# Designing a minibinder against the thioesterase YigI

The target is YigI, a medium/long-chain acyl-CoA thioesterase from Alphaproteobacteria. Its site combines helix, strand and loop residues into a hydrophobic surface with charged side chains alongside.

Target sequence: MSESEENPVTWKEMKIGGFVDHIGPLLAKRNNPGSGSDWRYGLKCKLHHANPLGIIHGGVITSLIDHAIALVAWEAADRQPVVTVQVDTKFLAAAKIGDLVEVQASLVHLTRSIIFLDAEVTVGGNPIANASAVMKVVGKKGEISNAG

Starting minibinder, 93 residues: GLILELVVTEEETGYEITLRFRVPDPGDREAISRVRALFFALAVDFNRIFVDGLPPAEIRRRLRRLARAFRRAARALAREFGLTQRLRLRRRR

Here is the predicted structure of the unmutated complex.
Amino acid sequence: MSESEENPVTWKEMKIGGFVDHIGPLLAKRNNPGSGSDWRYGLKCKLHHANPLGIIHGGVITSLIDHAIALVAWEAADRQPVVTVQVDTKFLAAAKIGDLVEVQASLVHLTRSIIFLDAEVTVGGNPIANASAVMKVVGKKGEISNAG
Amino acid sequence: GLILELVVTEEETGYEITLRFRVPDPGDREAISRVRALFFALAVDFNRIFVDGLPPAEIRRRLRRLARAFRRAARALAREFGLTQRLRLRRRR
């Protein structure tokens, strides 16, 4: 596919099923080759992600943020199931068809069952959104039913 | 009983993974949830094998490790839920 040739060999599609693939495909790469679990996620924006003016729907951006945050939280929780409690998103600039939207999610704080994370969203290195999030580990006392 | 199946197929254009399961009681939400969590982890690990541009021999080694991890996890689920059914693990080329 021509997109893979335009993105260096480090960006690859992750087909993991469900809603992620429906919005996707979700792209992934390591921030630093050989660093282990230091992952960055992305989405190549296409026609079906946009409104009639070619501007990417905010819901697409928030979905990508949630995907990235959930994967980072899941890894931090020793791969226990997690659910979204809250995601606060600030939209700073528009993304357009053809843009590669990149998300870097970072662990802020981890308790026994609550995970705090931040996410930064860029296109070509320019900020287009940021978010703060709270996730909960499901396998602990007081399991939360599906929030998403 | 519980049947868990992993198939990894080597094609000319790449590798494909198929994950299937059957739960004897479709109302057993705990068993379904645990299997889905296993499949999600396997899907993530499968996809990550291909991110680093590894040579084919290394890809095959990592796929073998993935299959072994699946076998261990599938057996653990069978024990935890007290199931008497045979687990099926298949690999194709």
């Amino acid at each position: 596919m021509s997109e893979s040739e335009e993105n260096p060999v480090t960006w690859k599609e992750m087909k993991i099923g469900g809603f992620v693939d429906h919005i996707g495909p979700l792209l992934a790469k390591r921030n630093n080759p050989g660093s282990g679990s230091d992952w960055r996620y992305g989405l190549k924006c296409k026609l079906h992600h946009a409104n009639p003016l070619g501007i990417i729907h905010g819901g697409v951006i928030t979905s990508l943020i949630d995907h990235a945050i959930a994967l980072v939280a899941w890894e931090a929780a020793d791969r226990q199931p997690v659910v979204t409690v809250q995601v606060d998103t600030k939209f700073l600039a528009a993304a357009k068809i053809g843009d590669l939207v990149e998300v870097q999610a970072s662990l802020v704080h981890l308790t026994r069952s609550i995970i705090f994370l931040d996410a930064e969203v860029t296109v070509g290195g320019n900020p287009i959104a940021n978010a703060s999030a709270v996730m909960k580990v499901v396998g602990k006392k007081g399991e939360i039913s599906n929030a998403g | 009983g519980l049947i868990l199946e992993l198939v990894v197929t080597e094609e000319e254009t790449g590798y494909e993974i198929t994950l299937r399961f059957r739960v004897p009681d479709p109302g057993d939400r705990e068993a379904i949830s645990r299997v889905r969590a296993l499949f999600f982890a396997l899907a993530v690990d499968f996809n990550r094998i291909f991110v680093d541009g590894l040579p084919p021999a290394e890809i095959r080694r990592r796929l073998r490790r993935l299959a072994r991890a699946f076998r261990r996890a599938a057996r653990a689920l069978a024990r935890e839920f007290g199931l008497t059914q045979r687990l099926r693990l298949r690999r194709r080329r």

All structures and outcomes here are computed, and none has been confirmed by experiment.

The binder initially docks through helix 1. Its F40, A41, A43 and V44 cover a patch formed by target M14, I16, L71 and W74, while its D45, R48 and D52 form salt bridges with target R79, E75 and R30, respectively. Each variant makes replacements in the template, the best binder so far, and is compared with it.

## Variant 1

Problem: If R48→Y + F50→W were made, would binding suffer or improve?

Solution: Predicted binding suffers greatly, and no reliable pose emerges. In the template, R48 lies against target W39, hydrogen-bonds to target Y41 and pairs with target E75, whereas F50 only grazes target K12. Tyrosine cannot keep the salt bridge, a plausible cause, though neither replacement is isolated.

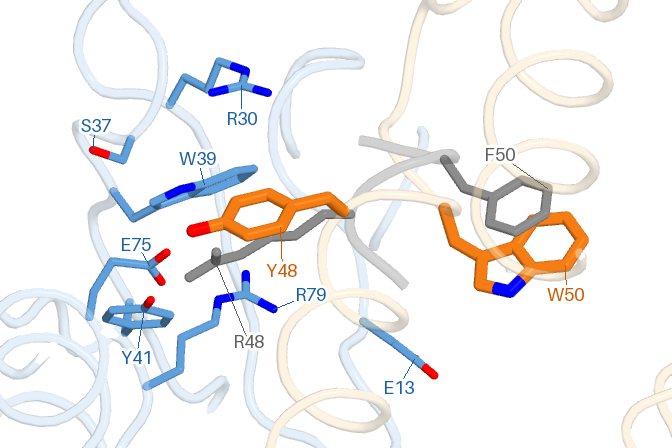
R48→Y + F50→W on the template's pose, with old side chains gray, new ones orange, and target residues, including W39, Y41 and E75, blue. In every panel, a dashed line is a polar contact in that particular model; the text follows the consensus of the predictions, so the two can differ.

## Variant 2

Problem: Could F40→P + A41→E + R48→E + V51→E boost affinity?

Solution: No, predicted affinity drops sharply, and the docking becomes uncertain. Proline removes the ring that meets target I16, L71 and W74 and may distort the helix. Glutamates put charge where A41 touches target W74 and V51 touches target K12 and W39, and E48 may repel target E75. Any of these could contribute.

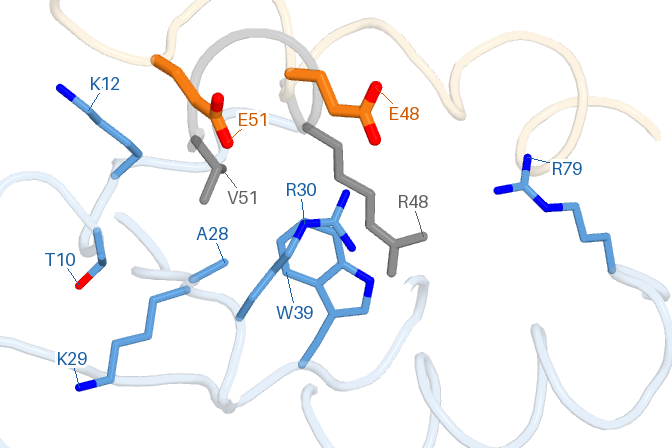
R48→E + V51→E on the template's pose, near target K12, R30 and W39.

## Variant 3

Problem: Describe the change in predicted affinity resulting from A41→W + V44→M + N47→Q + R48→M.

Solution: Predicted affinity falls steeply, with no dependable pose. Larger residues at binder positions 41 and 44 may crowd target W74, glutamine may miss N47's hydrogen bond to the target K15 backbone, and M48 cannot form a salt bridge. Their effects cannot be separated here.

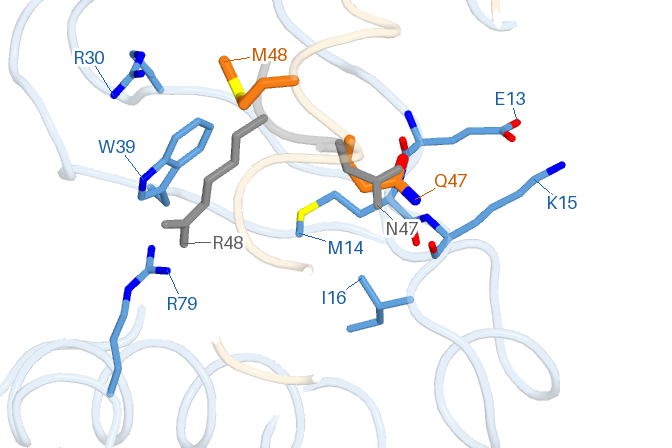
N47→Q + R48→M on the template's pose, near target M14, K15 and W39.

## Variant 4

Problem: Does V44→M favour binding or disfavour it?

Solution: It strongly disfavours predicted binding, leaving the binder without a convincing placement. V44 sits mid-interface against target M14 and W74. Methionine is also hydrophobic, so the likely difficulty is fitting a longer side chain there.

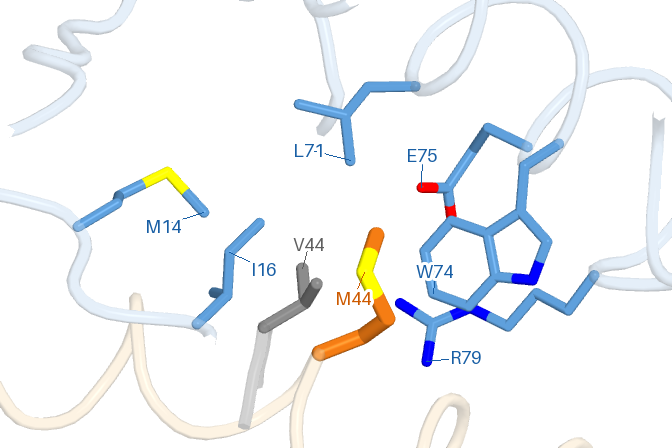
V44→M on the template's pose, near target M14, L71 and W74.

## Variant 5

Problem: What happens to affinity when Y15→E + F40→M + V44→W + N47→M is introduced?

Solution: Computed affinity falls far, and the pose is unresolved. Binder Y15, on strand 2, has no stable target contact. The other replacements remove F40's ring, enlarge position 44 and give up N47's hydrogen bond, so several causes are possible.

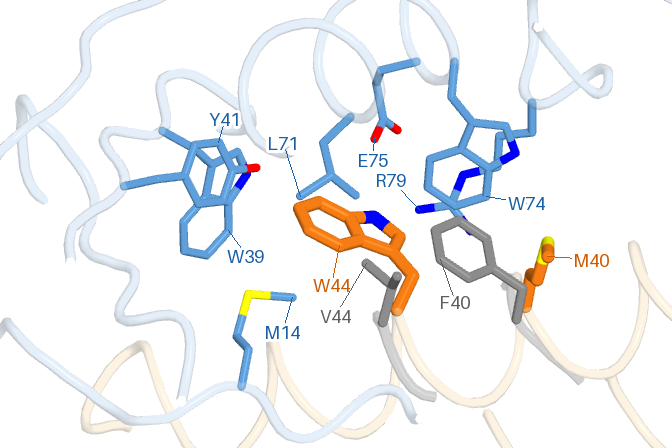
F40→M + V44→W on the template's pose, near target M14, L71 and W74.

## Variant 6

Problem: Characterise the effect of V44→W on binding.

Solution: Very unfavourable in the prediction: this replacement alone prevents confident docking. As with methionine, the space beside target M14 and W74 seems too small for the new side chain.

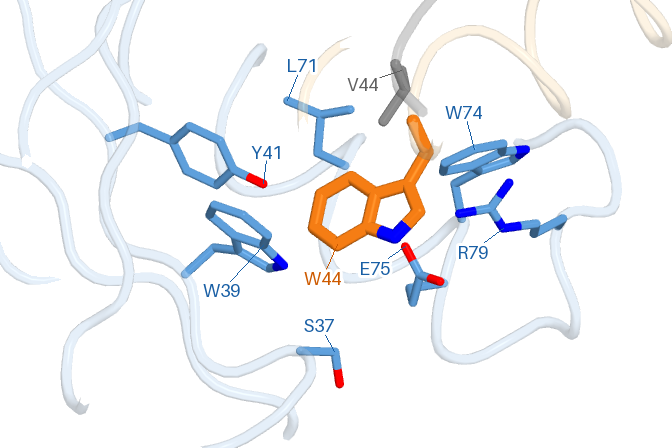
V44→W on the template's pose, near target L71, W74 and E75.

## Variant 7

Problem: If N47→R were made, would binding suffer or improve?

Solution: Modelled binding suffers badly, with no trustworthy pose. N47 rests on target M14 and hydrogen-bonds to the target K15 backbone. Arginine may lose that bond while bringing positive charge near the target's K12 and nonpolar M14.

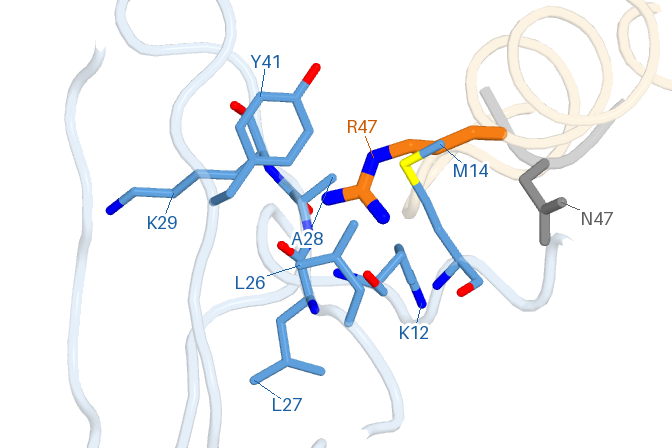
N47→R on the template's pose, near target K12, M14 and A28.

## Variant 8

Problem: Could R48→A + F50→N strengthen binding?

Solution: No, expected binding is much weaker, and the placement is uncertain. Alanine cannot reproduce R48's contacts with target W39, Y41 and E75. That probably matters more than losing the peripheral F50, but the two change together.

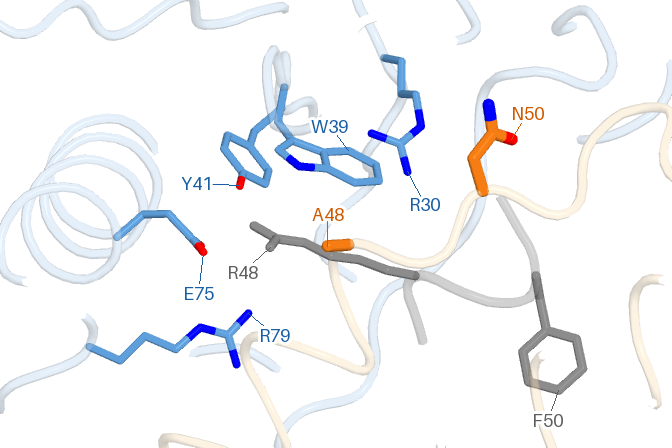
R48→A + F50→N on the template's pose, near target W39, Y41 and E75.

## Variant 9

Problem: Describe the change in predicted affinity resulting from F40→Y + V44→N + F50→H + D52→N.

Solution: Predicted affinity falls heavily, and no clear pose forms. Binder positions 40 and 44 bring polar groups to a hydrophobic patch, where burial may be costly, and N52 lacks the charge to pair with target R30. The starting design remains the template.

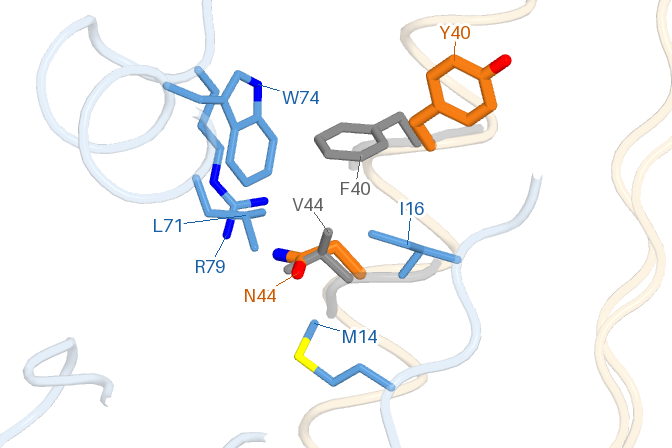
F40→Y + V44→N on the template's pose, near target I16, L71 and W74.

## Variant 10

Problem: Does G1→S favour binding or disfavour it?

Solution: It strongly favours predicted binding. Neither residue at the binder's N-terminus touches the target steadily. A salt bridge appears between binder E12 and target K12, but the contacts do not explain how serine brings so large a gain. This variant becomes the template.

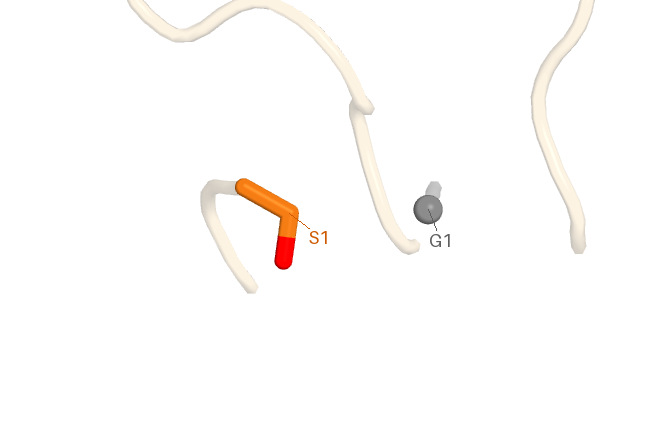
G1→S with the old binder laid onto the new pose, and no target residue close enough to draw.

## Variant 11

Problem: What happens to affinity when L6→R + N47→F is introduced?

Solution: Predicted affinity rises. On binder strand 1, L6 has no stable target contact, whereas R6 hydrogen-bonds to the backbone of target K15 and I16. F47 gives up asparagine's hydrogen bond and lies against target M14 and K15. Arginine may take over the polar role while the ring adds nonpolar contact. Both replacements carry forward.

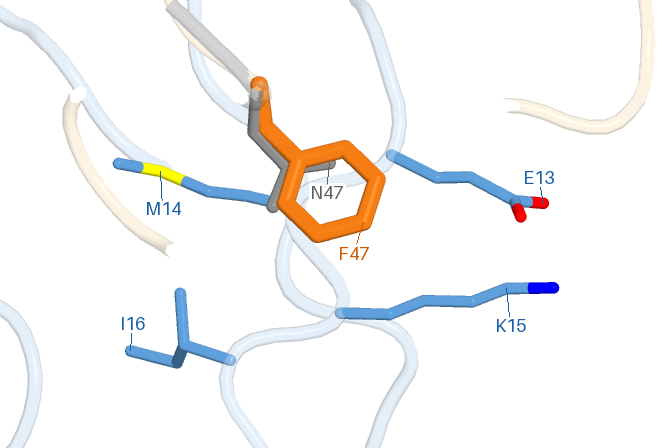
N47→F beside target E13, M14, K15 and I16.

## Variant 12

Problem: Characterise the effect of E12→S + R34→L + F47→W + F70→V on binding.

Solution: Favourable: modelled binding improves. W47 spreads across target K12, M14, A28 and W39 and hydrogen-bonds to the target E13 backbone, its indole offering a donor that phenylalanine lacks. L34 reaches target V83, where R34 had no steady partner. S12 gives up the salt bridge to target K12, and V70, on helix 2, just brushes target W74.

The pose also shifts. Binder L38 meets target W74 as binder F40 and V44 leave it, F40 gains target V20 and H67, and R6 loses its bond to target K15. No single replacement can take the credit, and all four enter the template.

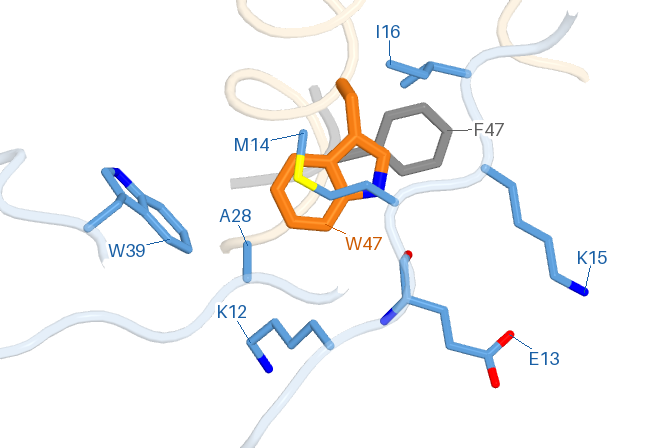
F47→W among target K12, E13, M14, A28 and W39.

## Variant 13

Problem: If D52→S + E80→P were made, would binding suffer or improve?

Solution: Predicted binding suffers. Serine reduces D52's salt bridge with target R30 to a glancing contact. Proline loses E80's contact with target V138 and may disturb helix 2, whose A73 leaves target W74. New contacts, including a salt bridge from binder R72 to target D78, apparently do not compensate. The template stands.

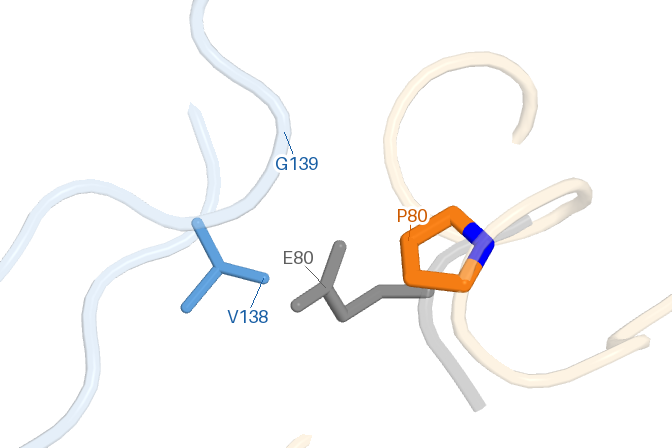
E80→P beside target V138 and G139.

## Variant 14

Problem: Could A73→L boost affinity?

Solution: No, computed affinity is far lower. Binder A73 fits against target W74 and P81, while leucine touches target W74, R79 and Q80. Its helix neighbours A69, A76 and L77 lose their contacts with target R79, P81 and V138, respectively, suggesting that the extra bulk props helix 2 away. Alanine stays.

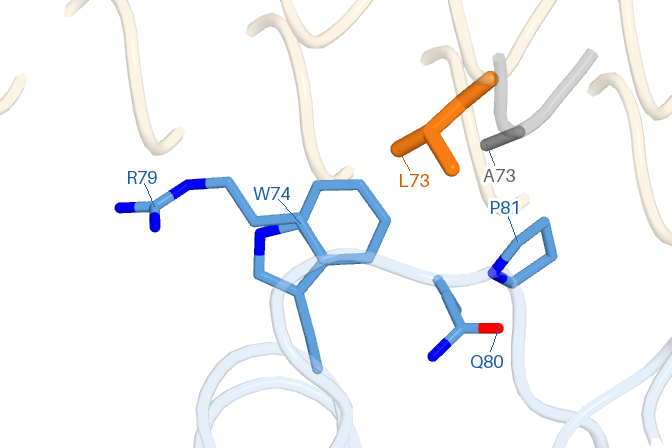
A73→L beside target W74, R79, Q80 and P81.

## Variant 15

Problem: Describe the change in predicted affinity resulting from D52→Y + A76→V.

Solution: Predicted affinity plunges, leaving no reliable pose. Tyrosine cannot keep the salt bridge to target R30, and valine may crowd target P81 where A76 fits. Either could be responsible, and neither is kept.

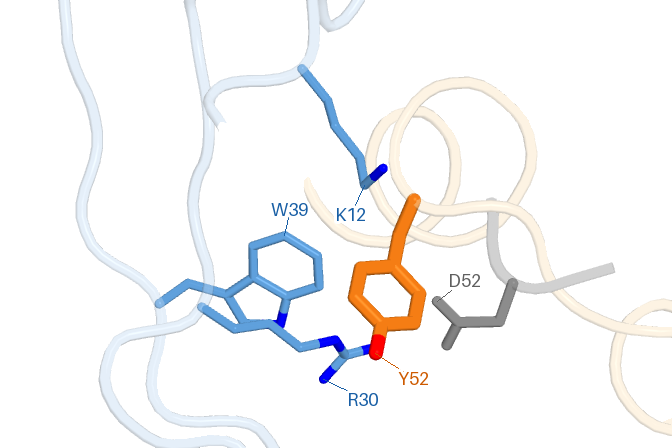
D52→Y on the template's pose, near target K12, R30 and W39.

## Variant 16

Problem: Does W47→H favour binding or disfavour it?

Solution: It disfavours predicted binding. Histidine keeps target M14 but loses target K12, A28 and W39 and the bond to the target E13 backbone. Elsewhere, binder V44 gains target I16, and binder R62 nears the like-charged target R30. The smaller ring apparently cannot span the surface that tryptophan covers, and W47 stays.

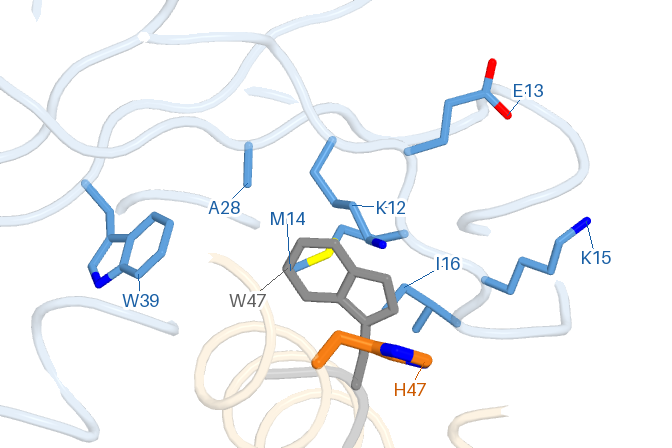
W47→H among target K12, E13, M14, A28 and W39.

## What the target wants

The best design is variant 12, with far better predicted binding than the start. It carries G1→S + L6→R + E12→S + R34→L + N47→W + F70→V.

Final sequence: SLILERVVTEESTGYEITLRFRVPDPGDREAISLVRALFFALAVDFWRIFVDGLPPAEIRRRLRRLARAVRRAARALAREFGLTQRLRLRRRR

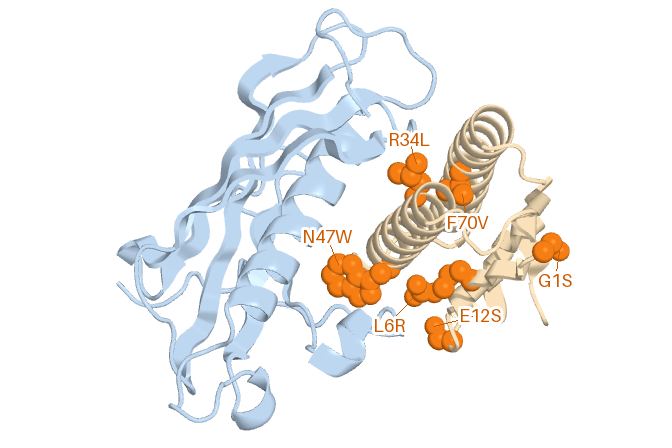
The final complex, with the target pale blue, the binder pale orange and side chains that differ from the start as orange spheres.

The predictions favour a hydrophobic face on binder helix 1: F40 against target I16, V20, H67 and L71, alanines at 41 and 43, and compact V44 against target M14 and L71. At binder position 47 they favour a large aromatic that can donate a hydrogen bond. Binder L34 and R6 extend the interface, though neither is tested alone, and S1 helps for unexplained reasons.

Around this core, the favoured design keeps D45, R48 and D52 paired with target R79, E75 and R30. Every variant replacing R48 or D52 fares worse, although always alongside other replacements. On helix 2, small residues at 73 and 76 appear to allow a close approach to target P81.

The predictions argue most directly against extra bulk at binder positions 44 and 73, and against arginine or histidine at 47. Less directly, they discourage helix prolines, polar groups on the hydrophobic patch and loss of the salt bridges to target E75 and R30.